# Shaping a minibinder against RaiA

RaiA, or ribosome-associated translation inhibitor A, is a bacterial protein that binds ribosomes and restrains translation. The site considered here is a largely helical surface with both charged and nonpolar side chains, and the binder is an 86-residue miniprotein.

Target sequence: MNIKLTARHFKARPDLQQFAADAVHSLRHVYDGILGADIVLEDETKMGVDKTAEISLFVNKDRLVAKERTDEFKKSIVGCVDKLERMLVKYKQKRHENRHHQKTEPQTGTIY

Starting binder: SPSERERIVRALRRLIRRKARREGRISRVDVKYILISFITRARAAEGIDKDVIISVYLEDPDLRRYVREHLSKEDAELEEEEEEEQ

Predicted complex (target, then binder):
């Protein structure tokens, strides 16, 4: 899996970069067809508590995106991962249902 | 190894219990934060493969039951729903 990380308005230390990568890699247990990920971290408030993470997962024929804003980058990253996990479960289910709808019963030879 | 897996289970359970005692109940995000933090530190300090840690978390029935017992009602229902779908 190819992971790209961008930090805006701050410098991400190596431990934060590794945490973000490990968080995204954990999604492989849900779906092993993740092609890549873009992680954007941004410190959006000059008054000091909004740490934003936006994570995009690239899957076959689709792009899943989650965004979280909290007082800590690691919390925001994990919030994104939790959302993406739920989206991946639904993505897998939708692909399974689409294949099921196209193929009715295996031994009948009748479509529908 | 069996002793390595047992150490992982004990460490994760201790971290989850500590969080739950401090804050009452935990969320799915809290559990993931703990898991990913553990992966990051264990790889750096001990060279343990992250996939081993994840597999232990997912496959150990006592640990998974312990997590569900400490989750909020809403998050426990989500965990059950996702397990049935997988």
């Amino acid at each position: 899996m190819n992971i790209k990380l961008t930090a805006r308005h701050f410098k991400a230390r190596p431990d934060l970069q590794q945490f973000a990568a490990d968080a995204v890699h954990s999604l492989r247990h849900v779906y092993d067809g993740i092609l890549g990920a873009d992680i954007v971290l941004e410190d959006e408030t000059k008054m000091g508590v909004d740490k934003t993470a936006e994570i995009s997962l690239f899957v076959n024929k689709d792009r899943l995106v989650a965004k979280e804003r909290t007082d800590e980058f690691k919390k925001s990253i994990v919030g994104c991962v939790d959302k993406l996990e739920r989206m991946l479960v639904k993505y897998k289910q939708k692909r399974h249902e689409n294949r099921h709808h196209q193929k009715t019963e295996p031994q009948t030879g009748t479509i529908y | 190894s069996p002793s390595e897996r047992e150490r992982i289970v004990r460490a994760l359970r201790r971290l989850i219990r500590r969080k739950a005692r401090r804050e009452g109940r935990i969320s799915r995000v809290d559990v993931k934060y703990i898991l990913i933090s553990f992966i990051t530190r264990a790889r750096a300090a001990e060279g343990i493969d992250k996939d081993v840690i994840i597999s232990v978390y997912l496959e150990d029935p006592d640990l998974r039951r312990y997590v569900r017992e400490h989750l909020s009602k809403e998050d426990a229902e989500l965990e059950e729903e996702e397990e049935e779908e997988q």

Every structure and outcome below is a computed prediction, with no experiment to confirm it.

At the start, the binder's second helix lies across two target helices, one carrying Q18, F19 and D22, the other K75, V78 and D82. Its third helix meets target H25, S26 and H29, and its fifth approaches target E85 and V89. Each candidate is made from the working design, the best so far, and compared with it.

## The second helix and the surface around target V78

The first candidate changes Y to K at position 33 and I to V at position 39, and ranks far worse. Binder Y33 hydrogen-bonds to target E72 and lies against E72, K74, K75 and V78. Lysine offers only a salt bridge to E72, probably a poor exchange for the broad face of a ring. The shorter valine also nearly loses touch with target D22, so either substitution may contribute.

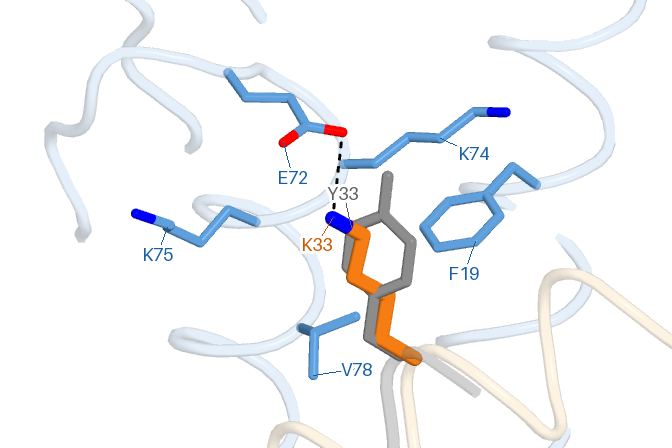
Y to K at binder position 33 near target F19, E72, K74, K75 and V78, with the old side chain gray, the new one orange and target residues blue. Dashes in these pictures mark polar contacts in a single prediction; a bond that most other predictions lack is treated as absent in the text.

Changing V to A at position 29 and S to Y at position 37 also ranks far worse. Binder V29 rests on target V78 and D82, whereas alanine only grazes V78. Tyrosine at 37 makes no more of target F19 than serine does. Meanwhile binder Y33 gains F19 but loses its packing against target E72 and K75, suggesting a less snug fit.

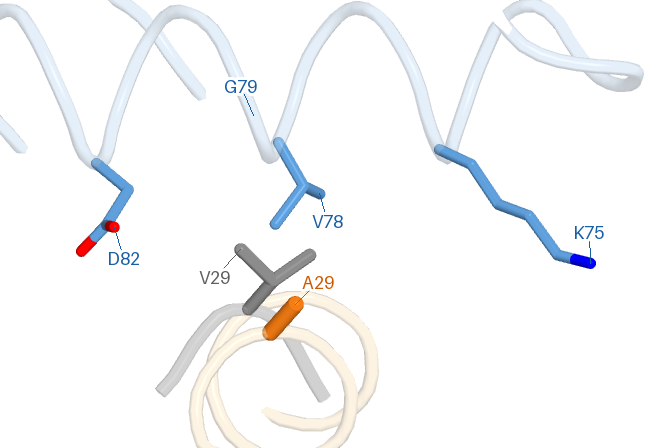
V to A at binder position 29, with target K75, V78, G79 and D82.

With V to R at position 29 and E to I at position 82, the candidate ranks better. Arginine keeps valine's contacts, adds target G79, and forms salt bridges with target E68 and D82, although it lies near the positive R86 and binder K32 gives up its own bridge to D82. Its long stem and charged tip seem suited to a nonpolar patch bordered by acids.

On the fifth helix, binder I82 packs against target E85 where a glutamate had faced a like charge, and binder L78 now meets target R86. The gain cannot be divided between the two substitutions, and both enter the working design.

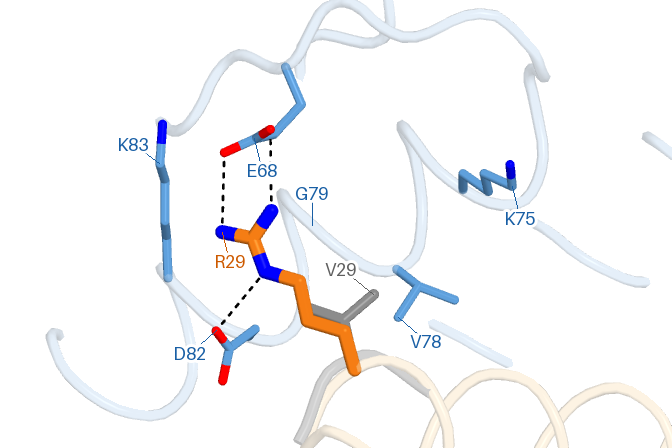
V to R at binder position 29, with target E68, K75, V78, G79, D82 and K83.

## Charged side chains facing target D82 and D22

A candidate with R to W at position 29 and R to N at position 43 ranks worse. Tryptophan lies on target K75 and V78 but cannot replace the salt bridges to E68 and D82, and neighbouring binder Y33 loses its hydrogen bond to target E72. Farther along the helix, asparagine gives up arginine's bridge to target D22 and finds no steady partner.

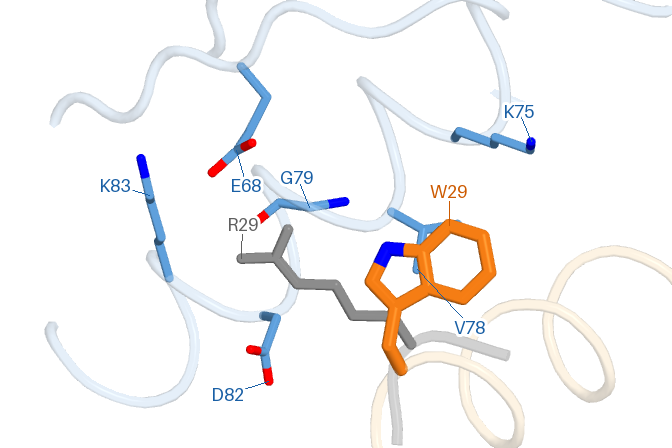
R to W at binder position 29, with target E68, K75, V78, G79, D82 and K83.

The ranking is far worse for R to S at position 28 together with R to M at position 43. In the working design, binder R28 pairs with both target D82 and E85; serine scarcely reaches D82. Methionine only brushes target D22. Binder K32 regains a bridge to D82, but this apparently cannot make up for removing two positive charges from beside acidic residues.

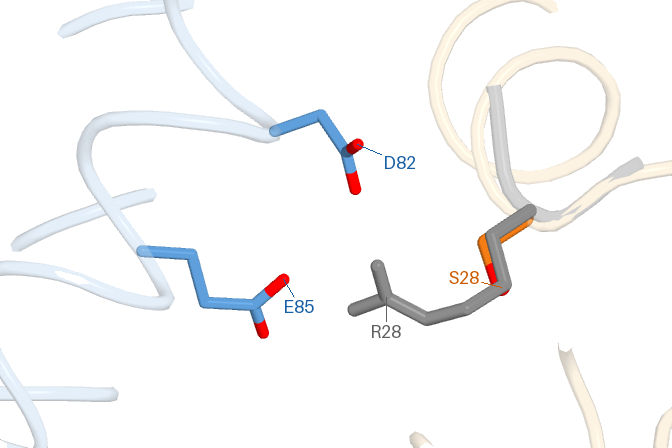
R to S at binder position 28, with target D82 and E85.

Substituting R to H at position 29 and I to N at position 36 gives a candidate that ranks far worse. Histidine hydrogen-bonds to the backbone of target K75 and touches V78, but both of arginine's salt bridges disappear. Asparagine still meets target F19 and A23, yet puts a polar amide where isoleucine offered a matching nonpolar surface. Binder positions 36 and 40 both lose contact with target D22.

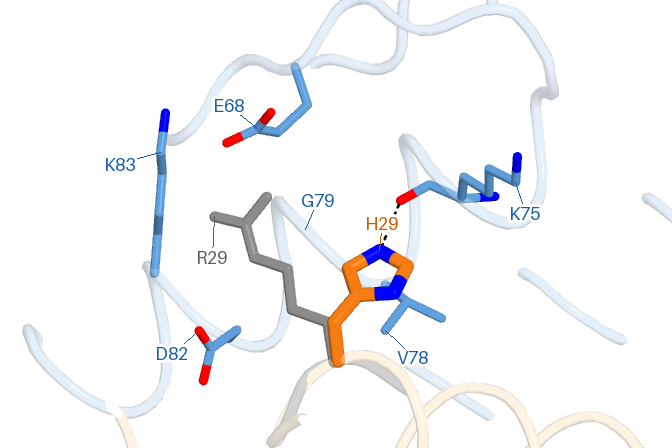
R to H at binder position 29, with target E68, K75, V78, G79, D82 and K83.

Next, R to Y at position 29 with K to Y at position 50 ranks worse. Like tryptophan, tyrosine at 29 settles on target K75 and V78 without the salt bridges, and binder Y33 again lets go of target E72. A large ring here may disturb its neighbour. Binder Y50 keeps contact with target H25 and adds a hydrogen bond to target R28, without an overall gain.

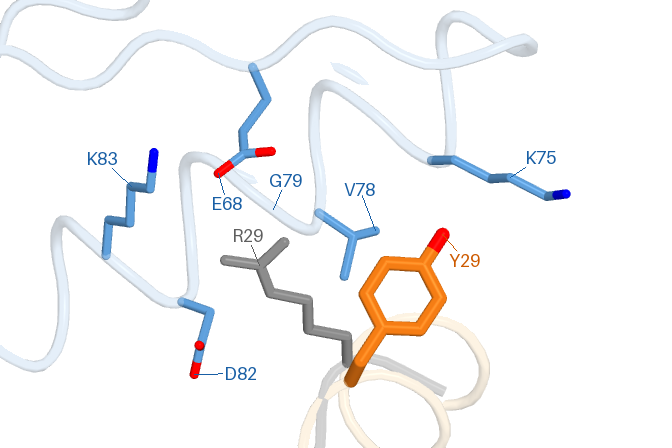
R to Y at binder position 29, with target E68, K75, V78, G79, D82 and K83.

## The edge around target E85

K to L at position 32, combined with E to A at position 85, ranks about the same. The binder, however, adopts a different pose. Where its K32 lay on target V78 and D82 and paired with target E85, leucine sits on F19, D22 and A23 of the other helix. Binder A85 lacks the glutamate's contact with target V89. With the whole arrangement altered, the tie says little about either position, and the working design stays.

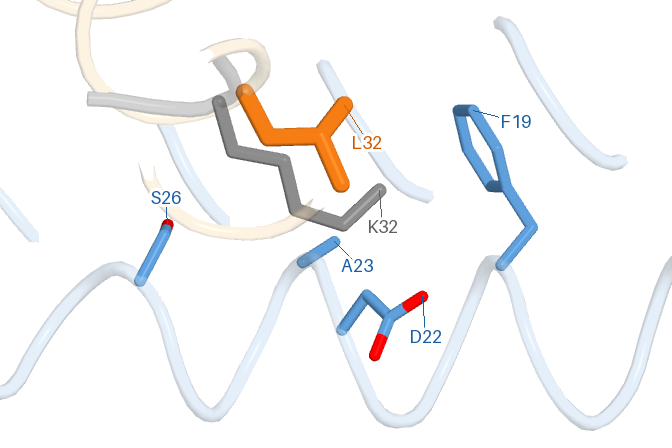
K to L at binder position 32, with the old binder laid onto the new pose and target F19, D22, A23 and S26 shown.

The pair R to K at position 28 and E to N at position 85 ranks worse. Lysine preserves the charge but bridges only to target E85, whereas arginine's broader tip also engages D82. Binder N85 leaves target V89 and just grazes Q93, and binder L78 loses target R86. Charge alone may not suffice at 28, though the looser fifth helix could also explain the result.

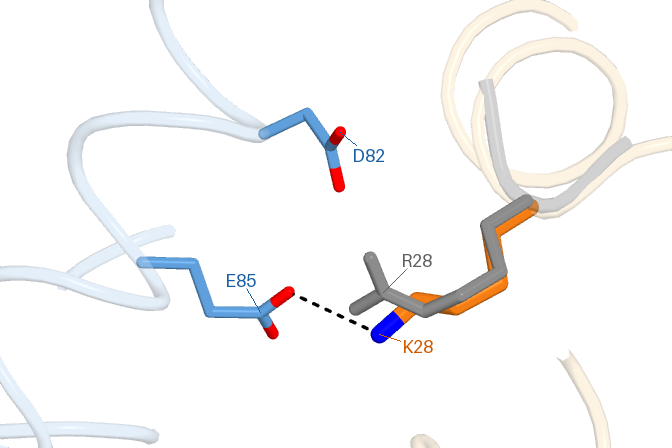
R to K at binder position 28, with target D82 and E85.

## The surface around target F19 and D22

When K to L at position 32 is paired with R to T at position 43, the candidate ranks level with the working design and is not kept. This time leucine stays on target V78 and D82 and adds V81, trading a salt bridge for nonpolar contact. Threonine has no steady partner, but binder K50 takes over the bridge to target D22, and binder D51 hydrogen-bonds to target H25. These new links may offset what is lost.

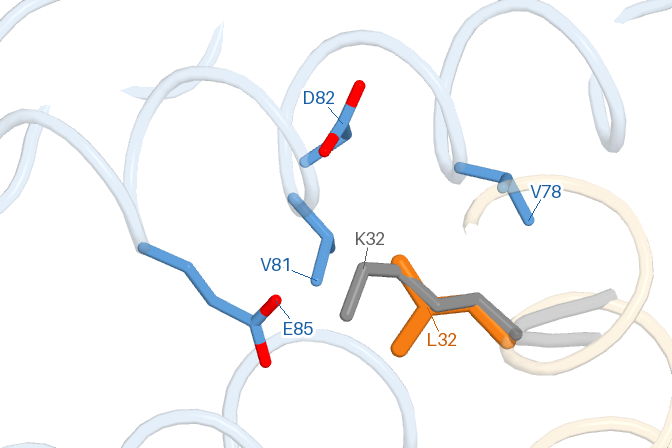
K to L at binder position 32, with target V78, V81, D82 and E85.

T to V at position 40 with R to S at position 43 ranks better. Valine is about the size of threonine, with a methyl in place of the hydroxyl. It gives up a hydrogen bond to target D22 and packs against Q18, F19 and D22, plausibly suiting the aromatic F19 better. Serine makes no lasting contact, and again binder K50 pairs with D22 while binder D51 bonds to target H25.

Since a similar rearrangement accompanies a tie in the previous candidate, valine is a likely contributor, though it is never tested alone. Both substitutions are carried forward in the working design.

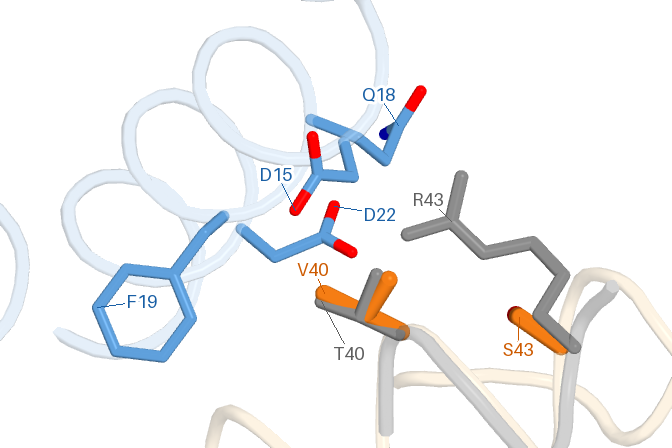
T to V at binder position 40 and R to S at position 43, with target D15, Q18, F19 and D22.

## The second helix and its flanking contacts

A candidate carrying R to Y at position 29 and Y to P at position 33 ranks far worse. No reliable pose emerges, so new contacts cannot be read. The substitutions remove both side chains that span target E68, E72, K75 and V78. Proline also lacks the backbone hydrogen that a helix needs, and may distort the second helix.

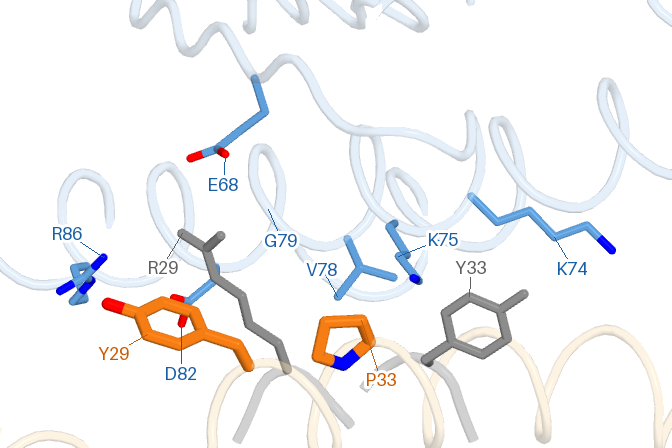
Y to P at binder position 33 and R to Y at position 29, laid onto the earlier design's pose, with target E68, K74, K75, V78, G79, D82 and R86.

Shortening I to V at position 54 and L to A at position 58 leaves the ranking essentially unchanged. Both third-helix residues still touch target H29, although position 54 loses target S26. This flank appears to tolerate smaller side chains, but the working design remains as it is.

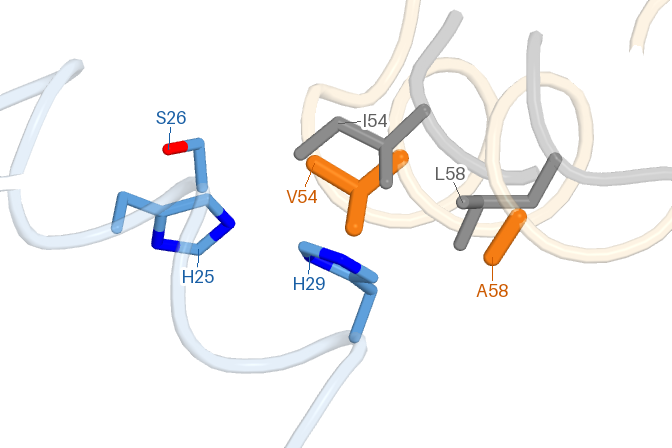
I to V at binder position 54 and L to A at position 58, with target H25, S26 and H29.

With Y to D at position 33 and I to L at position 36, the candidate ranks far worse. The binder docks differently: aspartate leaves the tyrosine's site to pair with target R28, and leucine meets target D22 and S26 in place of F19 and A23. An acid would be poorly suited to the original site beside target E72, which may explain the move.

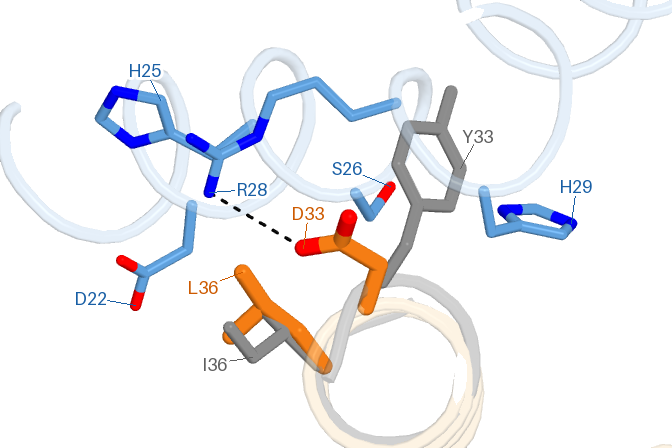
Y to D at binder position 33 and I to L at position 36, with the old binder laid onto the new pose and target D22, H25, S26, R28 and H29 shown.

Combining R to Y at position 28 with R to T at position 29 ranks far worse too. The salt bridges these arginines make with target E68, D82 and E85 vanish, and the pose shifts. Threonine keeps target V78 and hydrogen-bonds to D82, while tyrosine meets I111 and Y112 at the target's tail. Neither seems to replace a positive charge at this acidic patch.

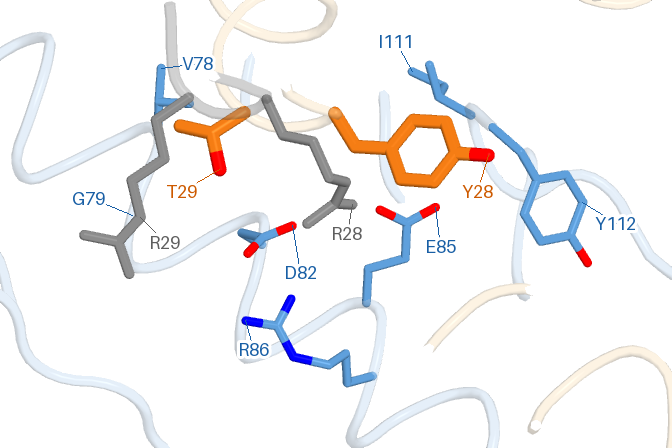
R to T at binder position 29 and R to Y at position 28, with target V78, G79, D82, E85, R86, I111 and Y112.

The substitutions D to K at position 51 and L to P at position 78 together rank worse. Binder K51 loses the aspartate's hydrogen bond to target H25, and binder P78 loses the leucine's contact with target R86. Binder E85 also leaves target V89, as might be expected if proline unsettles the fifth helix.

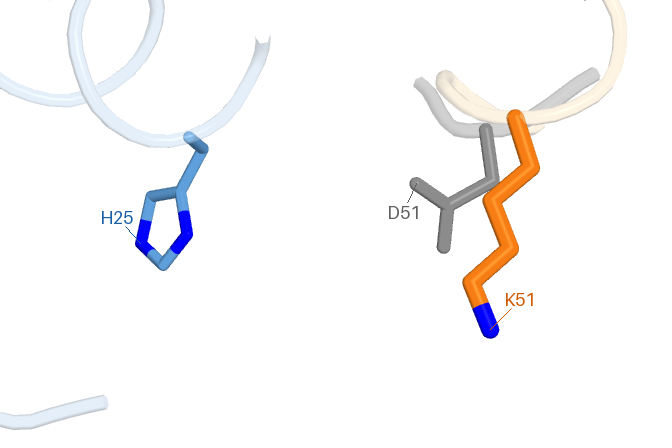
D to K at binder position 51, with target H25.

K to P at position 32 with I to Y at position 54 ranks far worse. The prediction settles on no trustworthy pose, so contacts cannot explain the result. Proline may disrupt the second helix, and tyrosine may be too bulky for isoleucine's place against target S26 and H29.

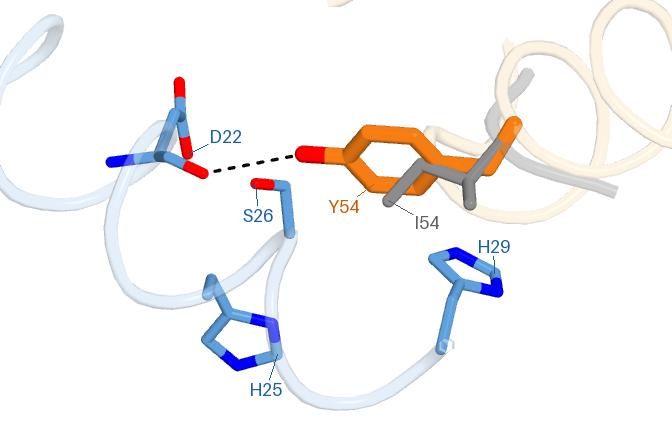
I to Y at binder position 54, with target D22, H25, S26 and H29.

## The resulting interface

The best design overall carries V to R at position 29, T to V at position 40, R to S at position 43 and E to I at position 82. It ranks far better than the start, and its interface is predicted with confidence.

Final binder: SPSERERIVRALRRLIRRKARREGRISRRDVKYILISFIVRASAAEGIDKDVIISVYLEDPDLRRYVREHLSKEDAELEEEIEEEQ

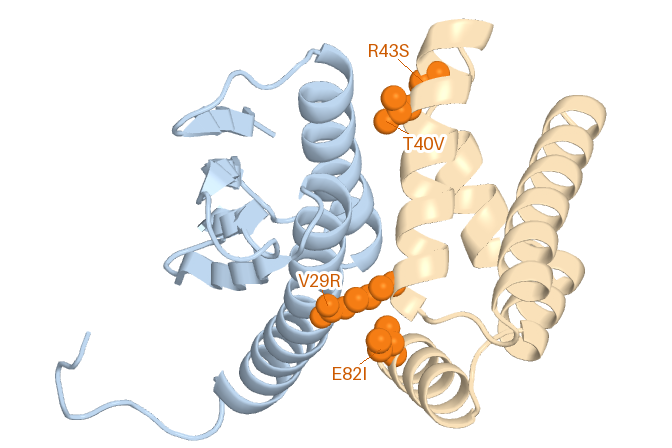
The whole final complex, with the target pale blue, the binder pale orange and side chains that differ from the start as orange spheres.

Because substitutions come in pairs, the preferences of single positions are inferences. The predictions favor an intact second helix with arginines at binder positions 28 and 29 facing target E68, D82 and E85, and tyrosine at 33 covering the surface from target E72 to V78. Branched nonpolar side chains, I36 and V40, suit the patch around target F19. Target D22 needs no arginine at binder position 43 when K50 supplies the opposite charge.

On the flanks, the predictions favor keeping binder D51 beside target H25 and L78 against target R86, with a nonpolar residue at binder position 82 facing target E85. Leucine at 32 and smaller side chains at 54 and 58 appear tolerated. They disfavor prolines in the contacting helices, rings or short side chains in place of the two arginines, a charged replacement for Y33, and a polar one for I36.